Mutations in a nanobody designed against a WYL domain-containing protein

Target, a WYL domain-containing protein from Actinomycetes: PDPDLSRYTSRAISTSAYRYQARFTLHVNAETAAERITPTTAALEPIDEHSCTLRTGSNSLDELAIYVTTKGFDFQVHEPPELVEHIRTLAARLTSATDQHPPTSS

Starting nanobody, numbered sequentially along the chain: QVQLVESGGGLVQSGDSLRLSCTASGRTSSIDSMGWYRQAPGKRRELVADINKDGNTYYADSVKGRFTISRDNTKDTVYLQMNSLKPEDTAVYYCNADSMSRGKMYWGKGTQVTVSS

Modelled complex:
Amino acid sequence: PDPDLSRYTSRAISTSAYRYQARFTLHVNAETAAERITPTTAALEPIDEHSCTLRTGSNSLDELAIYVTTKGFDFQVHEPPELVEHIRTLAARLTSATDQHPPTSS
Amino acid sequence: QVQLVESGGGLVQSGDSLRLSCTASGRTSSIDSMGWYRQAPGKRRELVADINKDGNTYYADSVKGRFTISRDNTKDTVYLQMNSLKPEDTAVYYCNADSMSRGKMYWGKGTQVTVSS
């Protein structure tokens, strides 16, 4: 049975007061995402049974990166460009952090 | 580093009102939203009401018009006014706080609300 997703798509969250407005695709349906995302912190809009859009705002790129990465879902970051570069830099730093424990292939 | 303490639960009759409160302590400046979830035996925990630091609110459809969430920012406290209570509102009610900067949701220990017919 399909969940009632209208409660998530009808949430209006104003992010205009924040320096950064972020948009992600989460690779999980909106109902599952909503178990870990409160409606007044971020807006979820369903895409299909396996994905949803997440929109939120913050004055801090670190906050946005922490928020999305700690939810435990795979995702794609779309906006803003500063956040895309911020996450790219973080990923490189995290990859380097495990260099003393390389995968067995190389 | 955020502690949540709930109060106000109890046993009431159908049609009665209760007011829950939850006070946050610790690093409360990191909190973006506070709210209430509930869990009845054999059911998943569900969001009841939520309020963010800008005053925006959300209510589950099952409680709209009967429950009101509010907050006192000077005391880091949120309240849930529950009117016209029904037996299906019987559950453990958990205070929740969500923090983007900490990457974490915080939970109270819960308070029992029981509504008899």

All structures and binding effects were computed rather than measured.

1. Predicted affinity after D32N + I51T stood above that of the starting design. In CDR1, D32 had placed a negative charge near target E63, whereas neutral N32 only brushed target T41. CDR2 position 51 grazed target T40 with either side chain, and binder D98 gained a hydrogen bond to target Y67. Relief of charge repulsion was a plausible cause, although the mutations were not separated. This variant became the template.

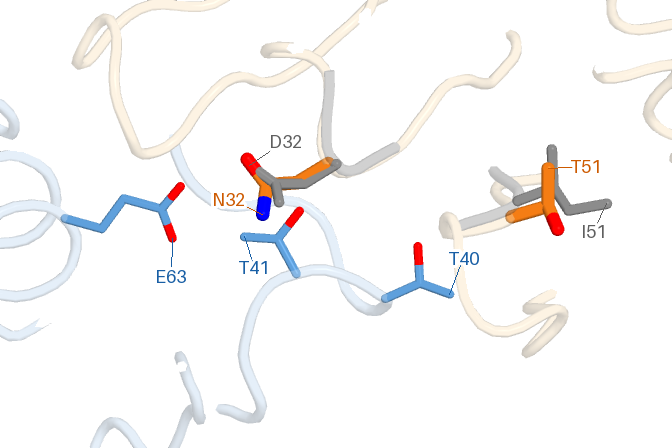
D32N + I51T beside target T40, T41 and E63, with old side chains in gray, new ones in orange and target residues in blue. Here and below, any dashes link polar atoms that lie close in one sampled model; a bond that most other predictions lack is treated as absent in the text.

2. T57K + D98S, compared with the template, produced far looser predicted binding. In CDR3, D98 had hydrogen-bonded to target T38 and Y67 and formed a salt bridge with K71. The short, uncharged serine merely grazed target T38 and T41, and binder M100 lost its packing against target T56. CDR2 position 57 remained marginal, so removal of the carboxylate seemed the likelier cause. The template was kept.

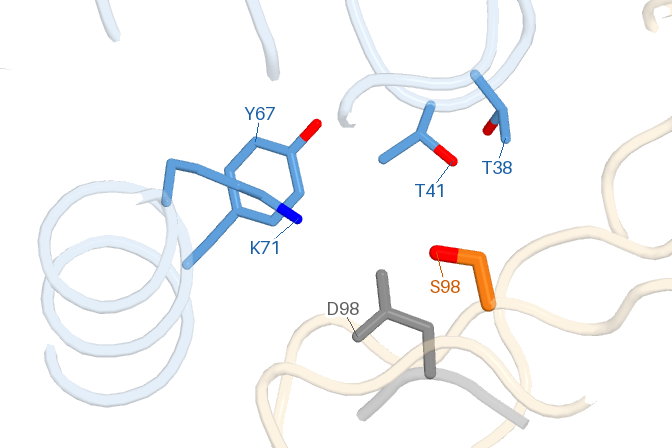
D98S with target T38, T41, Y67 and K71.

3. The binder bearing S33V + T51S was predicted to underperform the template by a wide margin and was discarded. No reliable binding geometry emerged. In the template, CDR1 residue S33 hydrogen-bonded to target T38 and T41, while T51 made only slight contact with T40. Valine has no hydroxyl to offer these target threonines, which may have accounted for the result.

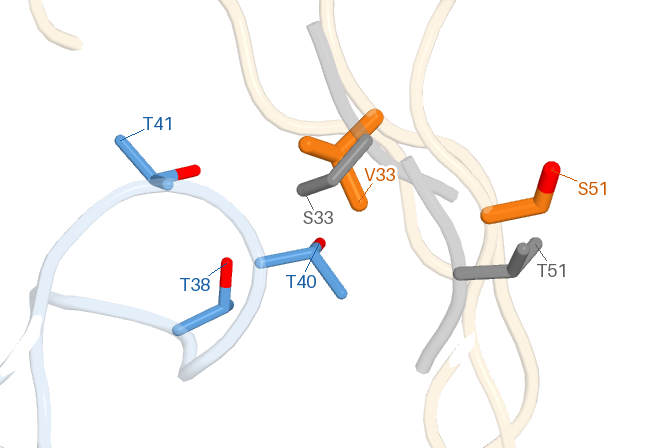
S33V + T51S near target T38, T40 and T41.

4. Modelled affinity after D50I + Y58F + D98E fell far below that of the template, which was retained. In CDR2, D50 had hydrogen-bonded to target T38 and T40, including the T40 backbone; isoleucine could only pack against this loop, although binder S33 gained a bond to T40. F58 stayed against target P39 and also reached R7. E98 kept the links to target T38 and K71 but bonded to T41 in place of Y67. Loss of polar pairing at position 50 was a reasonable suspect, though the longer acid at 98 could also have contributed.

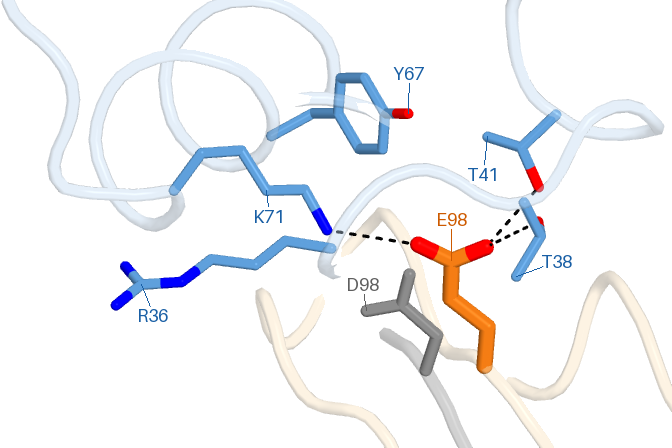
D98E among target R36, T38, T41, Y67 and K71.

5. G103Y produced much weaker predicted binding than the template and was dropped. The backbone of G103, in CDR3, had hydrogen-bonded to T70 on a target helix, and the tyrosine variant could not be placed with confidence. This close approach may have left no room for a large side chain, or may have required a backbone conformation that glycine adopts most easily.

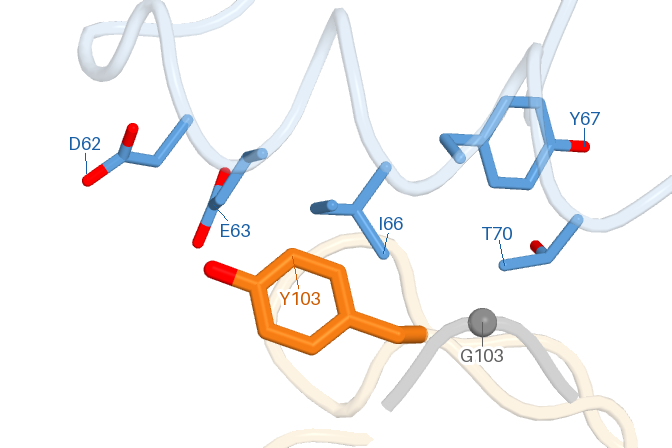
G103Y beside target D62, E63, I66, Y67 and T70.

6. The binder bearing S101R outperformed the template in the prediction. In CDR3, serine had simply rested against E63 on the same target helix. Arginine preserved that packing and added a salt bridge, while binder D98 lost its hydrogen bond to target Y67. Pairing the glutamate with a positive charge apparently outweighed that loss. This variant became the template.

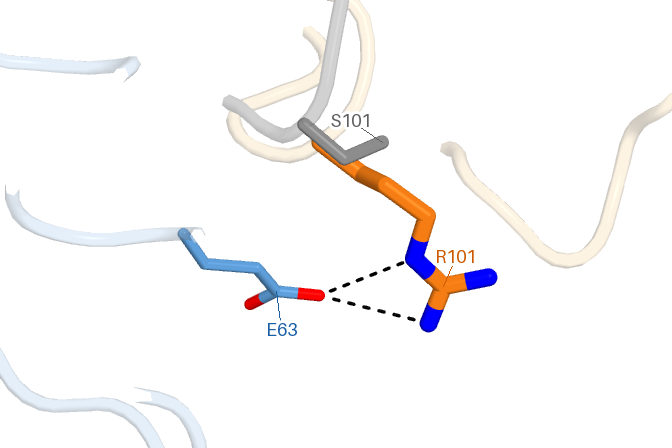
S101R and target E63.

7. Expected affinity after R101G stood below that of the template. Glycine gave up both the salt bridge and the packing at target E63, only skimming E63 and I66. Binder M100 also lost its packing on target T41, and the return of the bond from binder D98 to target Y67 did not compensate. This supported a direct contribution from the arginine, which was kept.

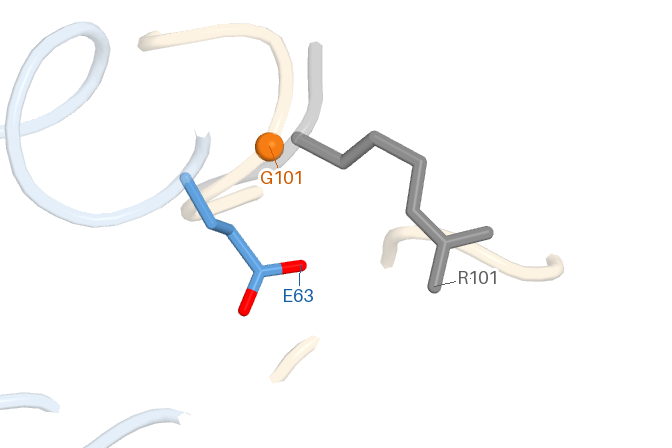
R101G and target E63.

8. S33D + D50Y + G103E produced far looser computed binding than the template and was not carried forward. The model gave no dependable complex. All three original residues had made hydrogen bonds: S33 to target T38 and T41, D50 to T40, and G103 to T70. Added bulk may have crowded these sites, and the new acids may have been poorly accommodated, but the individual effects could not be resolved.

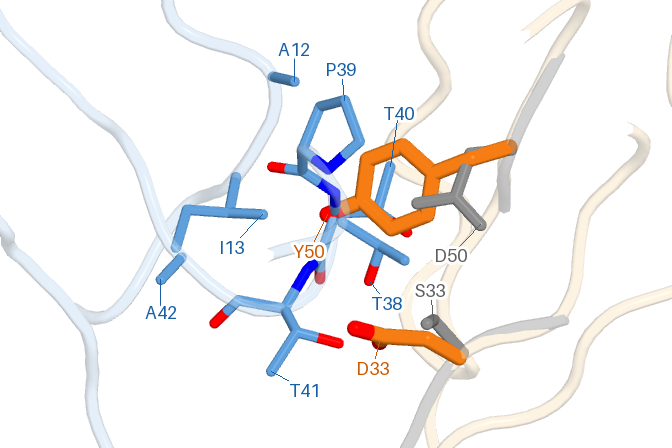
D50Y and S33D, with the variant superimposed on the template's pose, near target A12, I13 and T38 through A42.

9. The binder bearing N52T was predicted to underperform the template severely, so asparagine stayed. In CDR2, N52 had packed against target T40 and hydrogen-bonded to its backbone; threonine kept only the packing. Binder S33 also lost its bonds to target T38 and T41, and binder D50 its packing on P39, although binder D98 gained a bond to T41. The shorter, branched side chain presumably could not replace the amide, unsettling the neighboring contacts as well.

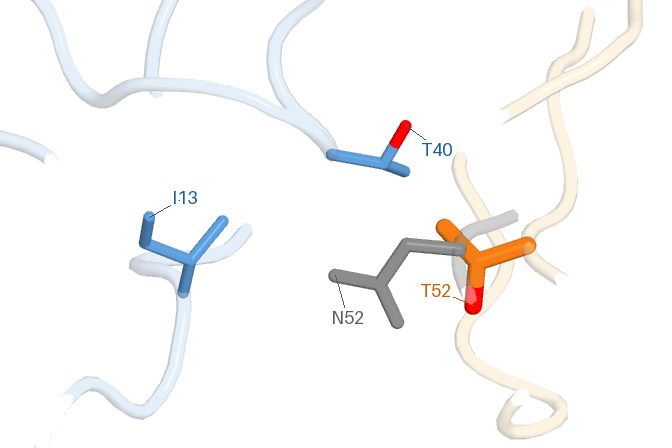
N52T with target I13 and T40.

10. Predicted affinity after T51S stood about level with that of the template, which was left unchanged. In this template the backbone of T51 hydrogen-bonded to target T40, whereas S51 only grazed it. Neither that bond nor the threonine methyl group therefore appeared to matter much. This pointed toward S33V as the damaging mutation in variant 3, albeit on an earlier template.

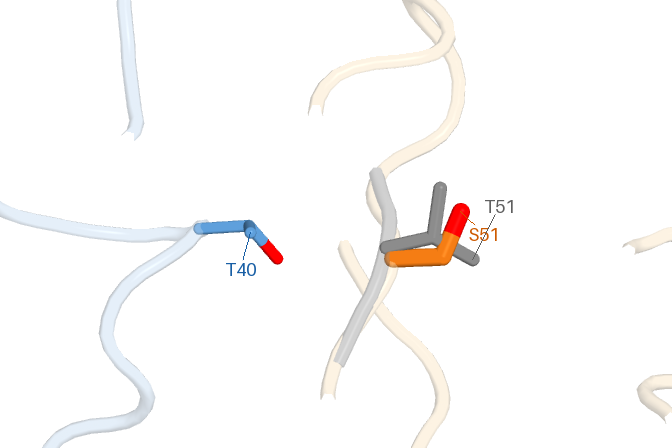
T51S beside target T40.

11. S33V + D98S produced much looser predicted binding than the template and was set aside. No trustworthy binding mode was found. The pair removed the hydroxyl that bonded to target T38 and T41 together with the carboxylate that engaged T38 and K71. Stripping both partners from T38 probably undermined the hold on this loop, though neither mutation was tested alone.

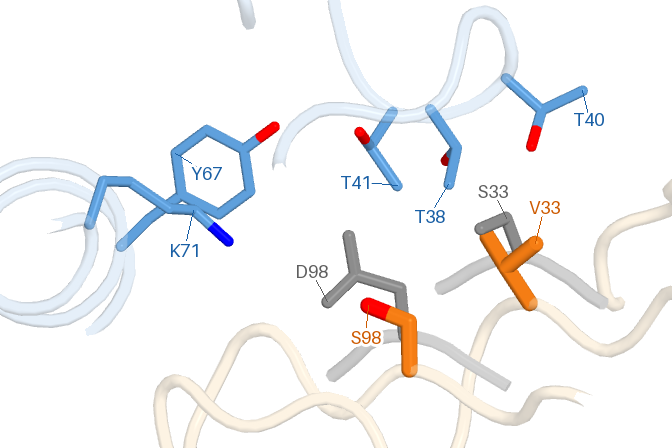
S33V + D98S with target T38, T40, T41, Y67 and K71.

12. The binder bearing N32D + S33A + N56S underperformed the template in the prediction and was not adopted. D32 made no persistent target contact, and A33 lay lightly against target T38, T40 and T41 without the serine's hydrogen bonds. In CDR2, N56 had brushed target I13, S14 and T40, while S56 brushed only T40. The backbone bond from binder T51 to T40 and the packing of binder M100 on T41 also disappeared. The missing hydroxyl and the restored negative charge were both possible causes.

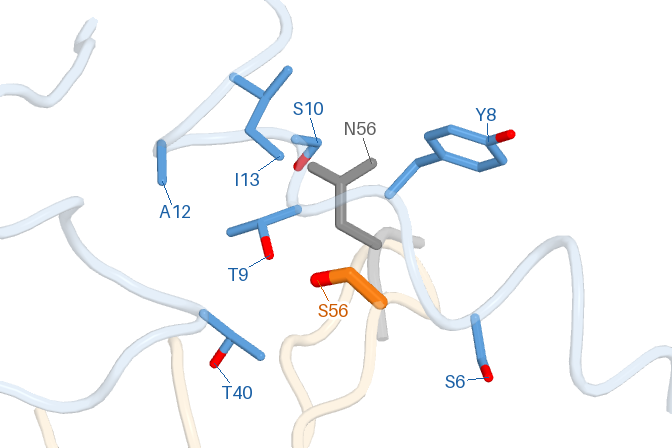
N56S near target S6, Y8, T9, S10, A12, I13 and T40.

13. Computed affinity after Y58F stood roughly level with that of the template, so tyrosine was retained. Either ring at this CDR2 position packed against target P39, suggesting that the contact was nonpolar and the hydroxyl dispensable. By inference, the large decline in variant 4 more likely arose from D50I, D98E or both.

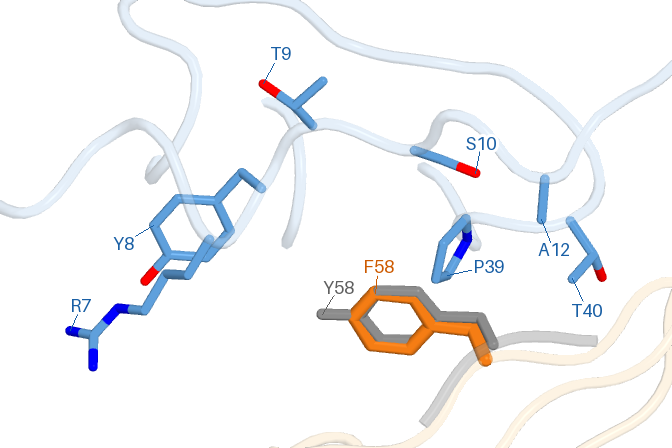
Y58F with target R7 through S10, A12, P39 and T40.

14. T51L + D54F + N56W produced far weaker modelled binding than the template and was rejected. F54 packed against target Y18 where the aspartate had hydrogen-bonded to it, W56 packed against target Y8, and binder K53 also settled against Y18. However, L51 lacked the backbone bond to target T40, binder D50 lost its P39 packing and its bond to the T40 backbone, and binder D98 lost its salt bridge to K71. The larger hydrophobic residues may have gained peripheral contact by shifting CDR2 on the central target loop.

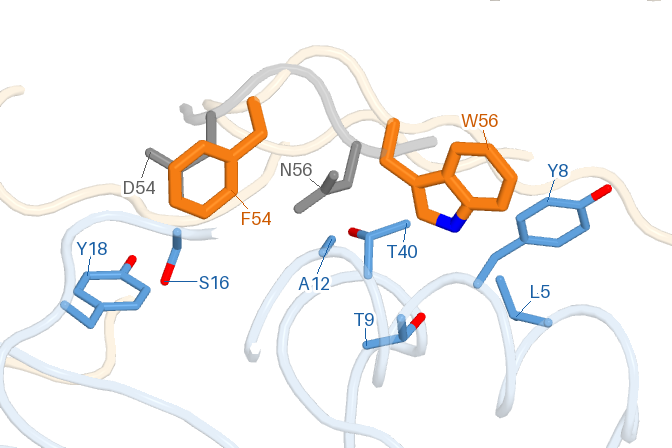
N56W and D54F among target L5, Y8, T9, A12, S16, Y18 and T40.

15. The binder bearing S33T + D50L + G103R was predicted to underperform the template greatly, and the template remained. Its position on the target could not be modelled reliably. Threonine preserved a hydroxyl at 33 but added a branch, leucine could not reproduce the side-chain bonding of D50 to target T40, and arginine put bulk where glycine had approached target T70. Any of these could have been responsible.

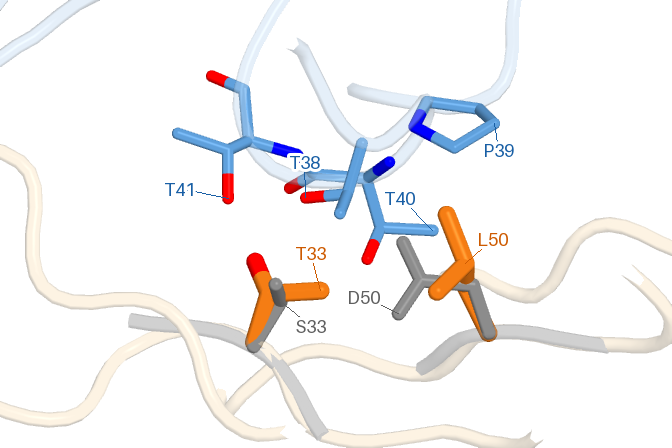
D50L and S33T, with the variant superimposed on the template's pose, beside target T38, P39, T40 and T41.

16. Predicted affinity after Y58V + R102Y + M105Q stood above that of the template. The smaller V58 kept the packing on target P39 and extended it to R11 and T40. In CDR3, Y102 brushed target I66, where arginine had made no lasting contact, and Q105 replaced methionine's packing on target R36 with a hydrogen bond to its backbone. Binder D98 gained a bond to target T41 but lost the K71 salt bridge, and binder M100 added packing on target L64. A closer overall fit was plausible, but no single mutation could be credited. All three were kept.

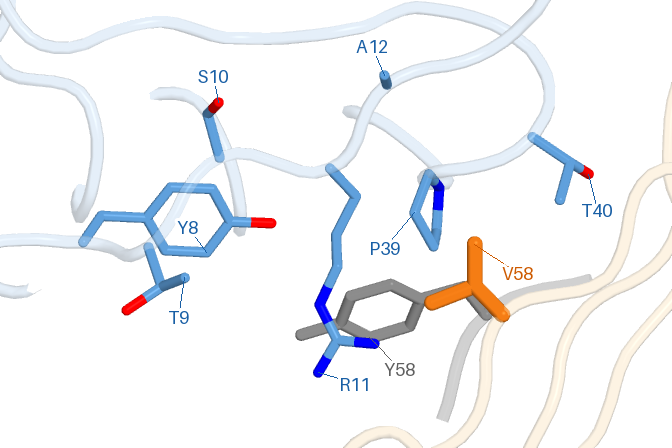
Y58V with target Y8 through A12, P39 and T40.

Variant 16 was the best design overall, carrying D32N + I51T + Y58V + S101R + R102Y + M105Q. Its interface was modelled with confidence, and its predicted binding was far stronger than that of the starting nanobody.

Final sequence: QVQLVESGGGLVQSGDSLRLSCTASGRTSSINSMGWYRQAPGKRRELVADTNKDGNTVYADSVKGRFTISRDNTKDTVYLQMNSLKPEDTAVYYCNADSMRYGKQYWGKGTQVTVSS

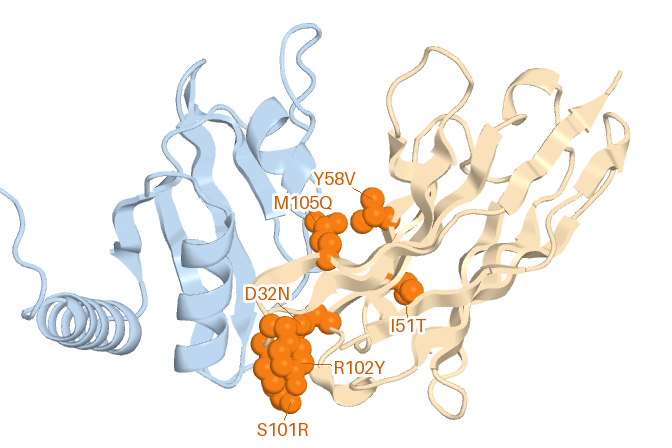
The whole final complex, with the target in pale blue, the binder in pale orange and side chains that differ from the start as orange spheres.

The predictions favored compact polar side chains around the target loop from T38 to T41: binder S33 and D98 for T38 and T41, and D50 and N52 for T40. Of these, only N52 was tested alone, but every variant altering any of them was predicted to bind less well. Target P39 accepted nonpolar packing from binder position 58, whether aromatic or valine, and from framework L47.

Along the target helix from E63 to K71, the predictions favored arginine at binder 101 to pair with E63, glycine at 103 against T70 and, less certainly, a neutral residue at 32. The K71 salt bridge was absent from the best design and so appeared dispensable. Binder M100, packed among target T41, T56, E63, L64 and Y67, and framework R44, paired with target E35, were never mutated. At the edges, binder D54 bonded to target Y18 and Q105 to the R36 backbone. The predictions argued against trading the central hydrogen bonds for hydrophobic contact, adding bulk at 103, or enlarging CDR2 positions 51, 54 and 56 together.